# Binding a strand and a helical face with one nanobody

How does a binder satisfy the backbone of an exposed strand and cover the mixed oily and charged surface beside it? That was the problem posed by this site on a DUF6522 family protein from Xanthomonadaceae. Every structure and binding change here was predicted by a computational model, and none was observed.

Target sequence: MPTSPIEVSAAPIAQGLDLPLERFRELMETRRITTLCERGTGEDSGTYRFTFYYGKARLRVLTDATGRILQLPVE

Starting nanobody: QVQLQESGGGLVQPGGSLRLSCAASGSSFSSGGMGWYRQTPGNQRELVATIDSGRSTKYADSLKGRFTISRENAENTVYLQMNSLKPEDTAIYYCKYWLYLTTNIRLSYWGQGTQVTVSS

Backbone model:
């Protein structure tokens, strides 16, 4: 397994949710935005799918094994 | 929009000192880790120092004893005291904040960088 954590840059996520980065961080810190992480299997091995929820809005992104964003947004 | 803003860089003679500051706008950054990284042209960013939410510190081996990281959570600020500066310390210095979502996953925020130049 990786010895380093999976690291996702916050700026593209905030932009995808149409939030200023400062506000996005505040909402993450206070758990007003929640996340789901799903590991890819089979043909999708080595990828992760993150879903960020904020009220009724959601943003889904696909990353590689290190957390580098491959696709934003994902349906 | 800039959330982390580095300051304190500049031109200094070998043997001199600089104190870098990284101020974060908005609410407290006390839940996550903070750190300094540096980069020279054509190279990847390299770790300089980190300080976790419990104030445990880590330094790159080559910088041990010359640099000190500290944080002031009430002011959302992390500092890097740089002493006995050498020409090889010339680089752009970046502030980073991260918050773990789970044990293995973290969300990171980067500053814009501040130039440190040590001329001989």

Residues are numbered sequentially along each chain, not by an antibody scheme. At the start, the binder's CDR3 paired its backbone with the target's I6, V8 and A10, while CDR1 lay against the target's helical E22 and R25. A script chose the edits, always applying them to the running best, which began as the starting nanobody.

## CDR3 along the strand

We begin with S27D and L107P. The binder's S27 made a backbone hydrogen bond to the target's R25, and L107 nestled among the target's V8, A10, F24 and M28. With these edits engineered in, the target was predicted to find the binder a looser partner. D27 only grazed R25, and P107 lost V8. Proline also lacks an amide hydrogen and suits strands poorly, though either edit could have been responsible.

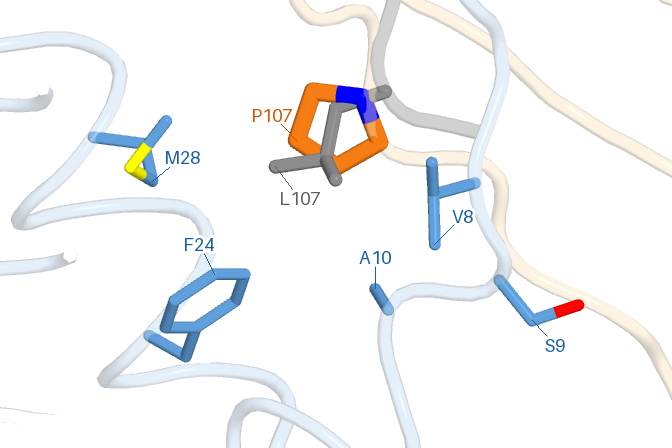
L107P near target V8, A10, F24 and M28, with the old side chain gray, the new one orange and target residues blue. Only one of the repeated predictions is pictured each time, with dashes for its possible hydrogen bonds; the text goes by what most predictions agree on, which may be fewer bonds.

I105L changed a residue resting on the target's I6, C37 and F50. With it, predicted binding came out about equal to the running best, which stayed in place. Leucine kept F50 and traded the others for V8, T35 and F52, suggesting that this greasy patch accepted either shape.

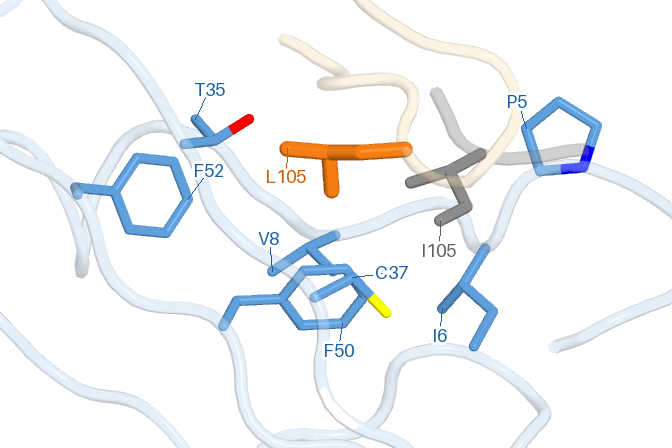
I105L among target I6, V8, T35, C37, F50 and F52.

Next came Y97K and R106W. Y97 touched the target's R25 and hydrogen-bonded to its E29. R106 lay over the target's P5 and E7, salt-bridged to E7, and paired its backbone with I6 and V8. What the edits did, in the model, was reduce binding. K97 gained a salt bridge to E29, but W106 kept only the backbone pairing, and CDR1 lost contacts with R25. Those losses may have outweighed the gain.

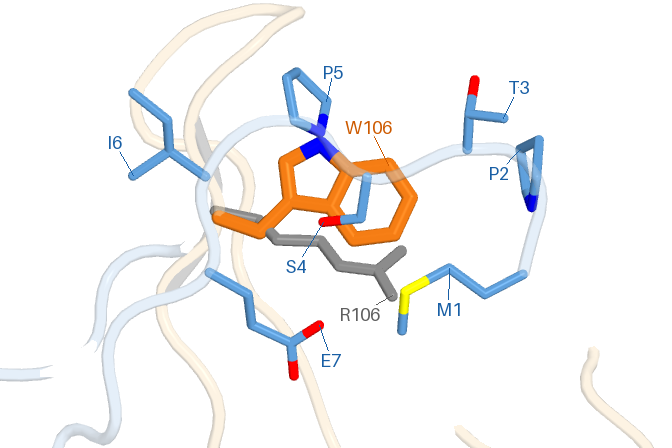
R106W beside target P5, I6 and E7.

G26L and R106I replaced that arginine again, along with a glycine whose backbone hydrogen-bonded to the target's E22. In this variant, the computed bond with the target was weaker than in the running best. I106 covered P5 and E7 without a salt bridge. L26 lost the E22 bond, and the binder's S27 and F29 let go of R25, so a disturbed CDR1 was one plausible cause.

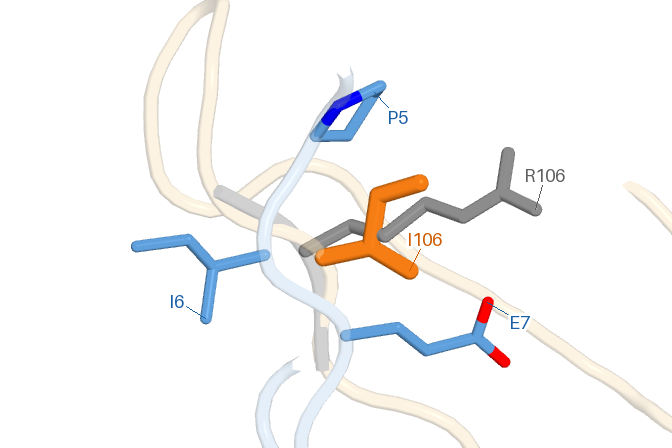
R106I beside target P5, I6 and E7.

L107Y altered only the leucine lying among the target's V8, A10, F24 and M28. The model flagged a large affinity loss. Tyrosine kept the other neighbors but lost V8. Its long, rigid ring and polar tip probably fitted this hydrophobic hollow poorly.

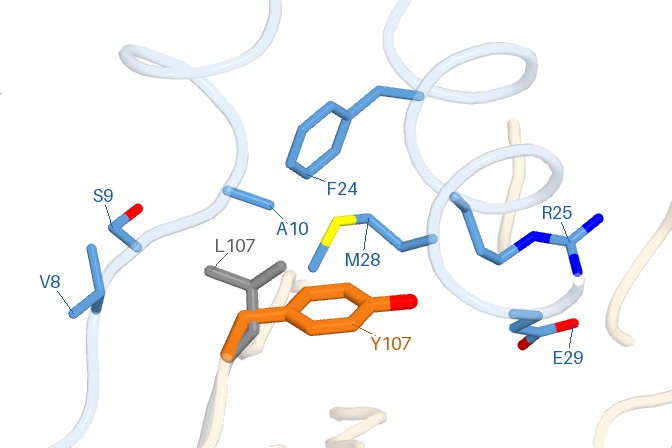
L107Y with target V8, A10, F24 and M28.

Y100K and R106T replaced a tyrosine touching the target's P5 and the arginine paired with its E7. The predicted grip neither tightened nor loosened, and the edits were dropped. K100 found no lasting contact and T106 kept only its backbone bonds, while the binder's N104 and I105 reached the target's N-terminal tail. So the salt bridge seemed dispensable, at least with that possible compensation.

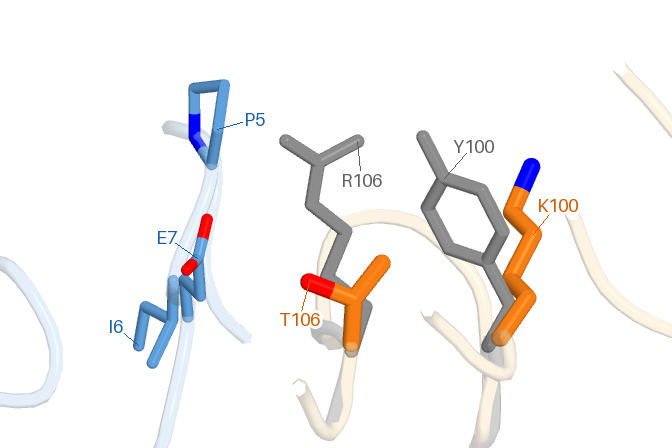
R106T and Y100K, with target P5, I6 and E7.

## The helical face and the strand beside it

R106H and Y109K changed the arginine beside the target's E7 and a tyrosine spanning the target's A10, L21, F24 and R25. Given these edits, the target was predicted to find a far looser partner. The model could not place the binder reliably, so there were no contacts to read. A lysine on hydrophobic surface, near a positive arginine, was a reasonable suspect.

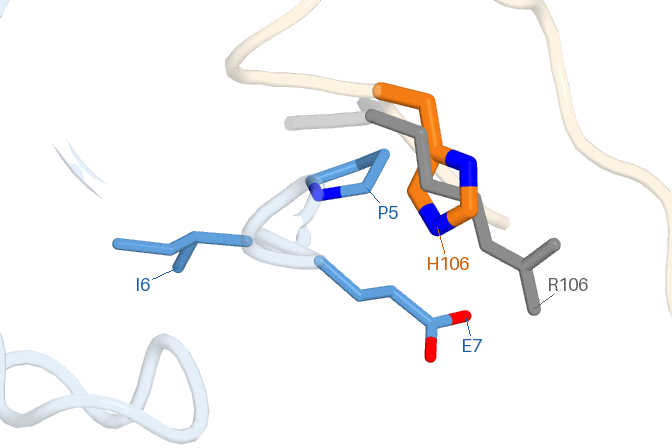
R106H with target P5, I6 and E7.

F29Y added a hydroxyl to a ring leaning on the target's R25. With it, computed binding came out about equal to the running best, and it was not kept. Y29 preserved the contact and added a hydrogen bond to R25, which perhaps only replaced bonds to water.

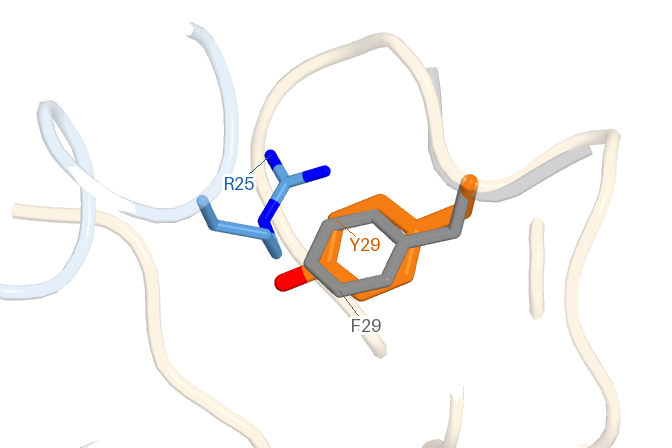
F29Y beside target R25.

G26R and F29Q changed the glycine bonded to the target's E22 and the ring against its R25. What they did was reduce predicted binding. Neither new residue held on to the target, and the binder's S27 lost its bond to R25, although its S25 gained one. As with G26L, a side chain in place of glycine may have reshaped the loop.

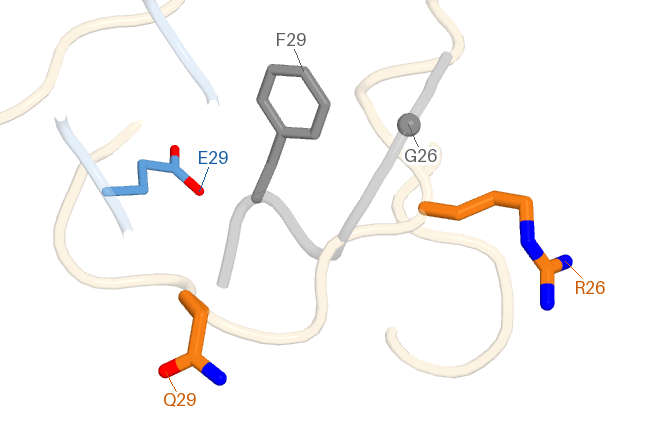
G26R and F29Q with target E29, the old binder laid onto the new pose.

Y100R and L107Q replaced the tyrosine on the target's P5 and the leucine in the hollow by its F24. In this variant, the modelled bond was far weaker than in the running best. No trustworthy arrangement emerged. Since Y100 had been replaced before without a net cost, suspicion fell on burying a polar glutamine.

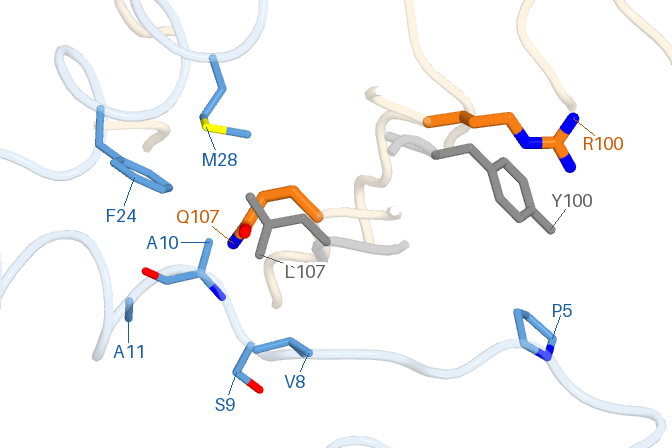
L107Q and Y100R with target P5, V8, A10, F24 and M28, the variant laid onto the earlier pose.

S56G and R106E changed a CDR2 serine with no steady target contact and the arginine salt-bridged to the target's E7. The model flagged an affinity loss. G56 also stayed clear of the target, and the binder's W110 gained a hydrogen bond to E7. E106 kept the backbone pairing but put a negative charge beside E7, so repulsion was the likely cost.

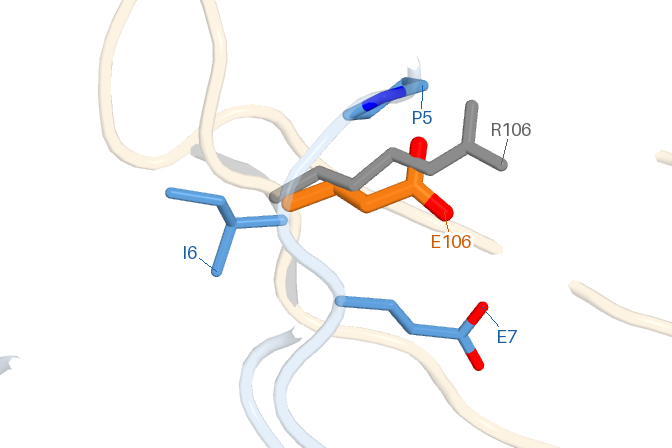
R106E beside target P5, I6 and E7.

Y100M and Y109T replaced the tyrosine on the target's P5 and the one spanning its A10, L21, F24 and R25. The predicted grip loosened greatly. M100 made no lasting contact, and T109 merely brushed A10 and L21. Threonine was probably too short to cover the helical face.

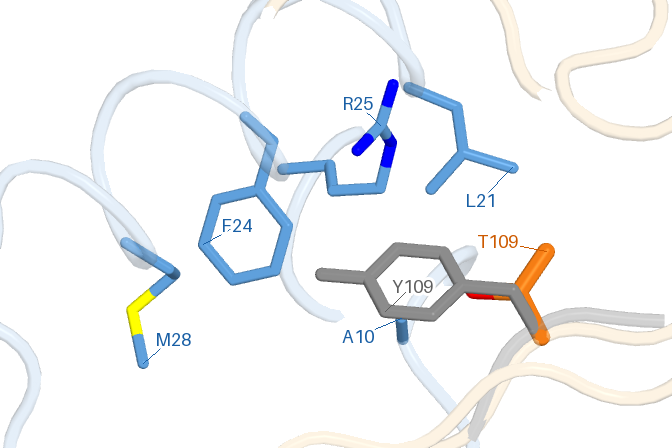
Y109T with target A10, L21, F24, R25 and M28.

L107F and Y109I changed the neighbors that shared the target's A10 and F24, with the leucine also reaching V8. Once they were engineered in, the target was expected to find a looser partner. F107 touched A10, R25 and M28, and I109 touched A10, L21 and R25. Neither reached F24, and V8 was lost again, suggesting that shape mattered as well as hydrophobicity.

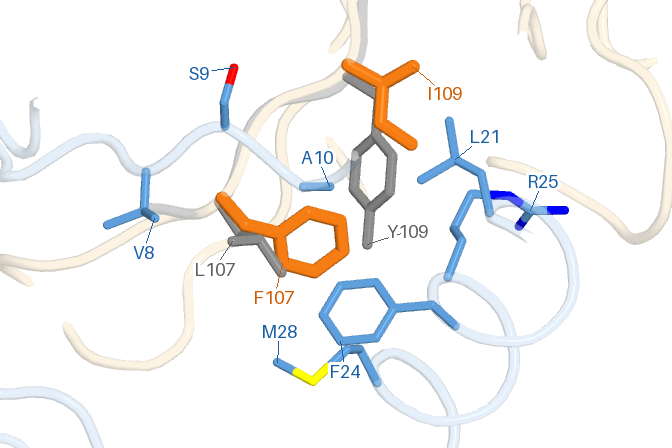
L107F and Y109I with target V8, A10, L21, F24, R25 and M28.

## Both loops around the helix

L99Q and L101I changed a leucine against the target's E29 and another that skimmed its M28 and T35. With them, predicted binding came out stronger, and this variant became the running best. I101 settled against M28, T35 and F52, while Q99 lightly touched R25, M28 and E29. Closer packing, or a polar residue beside charged ones, may have helped, even though the binder's Y97 lost its bond to E29.

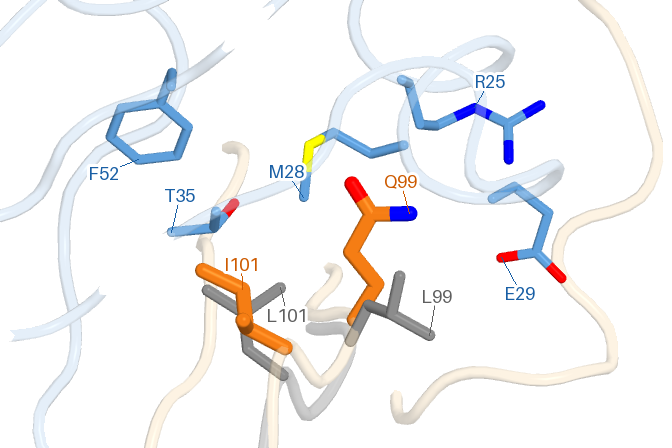
L101I and L99Q with target R25, M28, E29, T35 and F52.

F29M, made on that new background, replaced the ring against the target's R25. What it did was boost predicted binding, and it was carried forward. M29 only grazed R25, and the binder's S28 lost its bond there. But the binder's Q3 gained contact with the target's L21 and R25 and a hydrogen bond to the E22 backbone. The flexible methionine perhaps let this edge of the binder seat better.

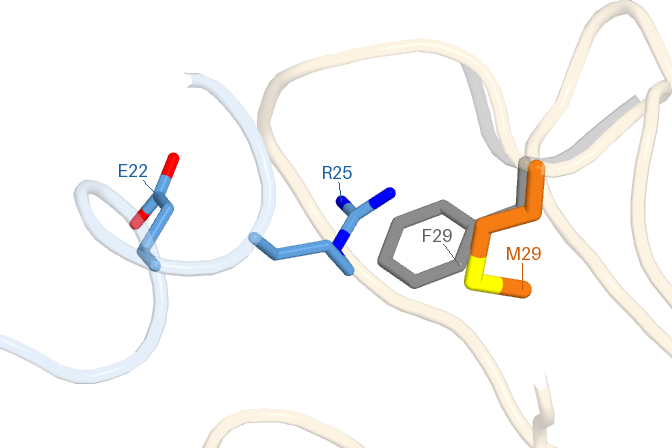
F29M near target E22 and R25.

K96R and L107T changed a lysine salt-bridged to the target's E7 and the leucine in the hollow, which now also touched the target's F52. In this variant, the computed bond was far weaker than in the running best. The model gave no dependable placement. Arginine preserved the charge, so the small, polar threonine seemed the likelier cause, though neither edit was tested alone.

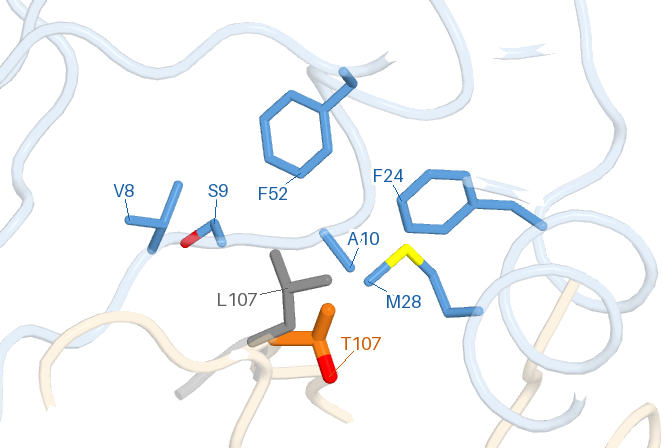
L107T with target V8, A10, F24, M28 and F52, the variant laid onto the earlier pose.

G33D and T103D changed residues with no steady target contact. The model flagged an affinity gain, and this variant became the running best. D33 stayed off the target, and D103 just brushed the target's P5. Elsewhere, the binder's W98 gained contact and a hydrogen bond with the target's E7, Q99 bonded to the R25 backbone, and I101 lost F52. The aspartates' own contacts did not explain the gain, which may have come from a shift in loop shape.

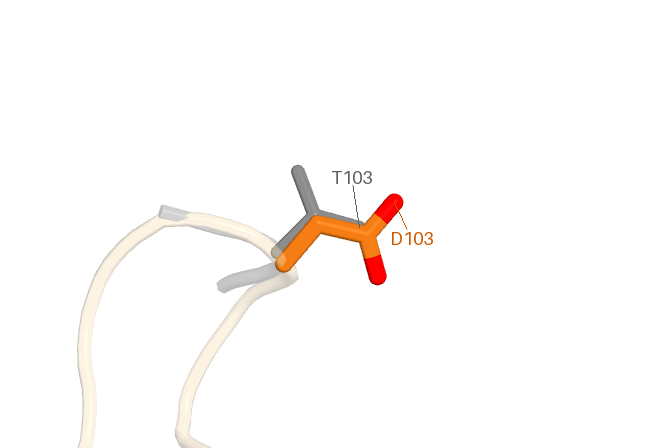
T103D, with no target residue close enough to be drawn.

## The interface as a whole

That variant was the overall best, carrying F29M, G33D, L99Q, L101I and T103D. It was predicted to bind far better than the start, with a confidently modelled interface.

Final nanobody: QVQLQESGGGLVQPGGSLRLSCAASGSSMSSGDMGWYRQTPGNQRELVATIDSGRSTKYADSLKGRFTISRENAENTVYLQMNSLKPEDTAIYYCKYWQYITDNIRLSYWGQGTQVTVSS

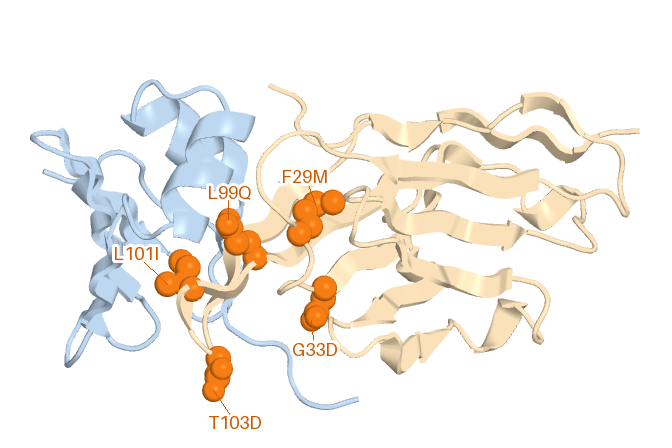
The final complex, target pale blue and binder pale orange, with side chains that differ from the start as orange spheres.

So what does this target want? The predictions favored a CDR3 whose backbone, from N104 to S108, paired with the target's I6, V8 and A10. They favored leucine at binder position 107, in the hollow by the target's F24 and M28, and tyrosine at 109 across the helical face. Every variant altering either fared worse, although only L107Y was tested alone.

Binder position 105 accepted isoleucine or leucine against the target's F50. The best design met the target's E7 with K96, W98, R106 and S108, and while threonine at 106 was tolerated in one pairing, an acid there looked unfavorable. Around the helix, the predictions favored glycine at binder position 26, methionine at 29, and glutamine at 99 together with isoleucine at 101. They also favored the paired aspartates at 33 and 103, for unclear reasons. Above all, they argued against polar, aromatic or proline residues at 107 and short or charged ones at 109.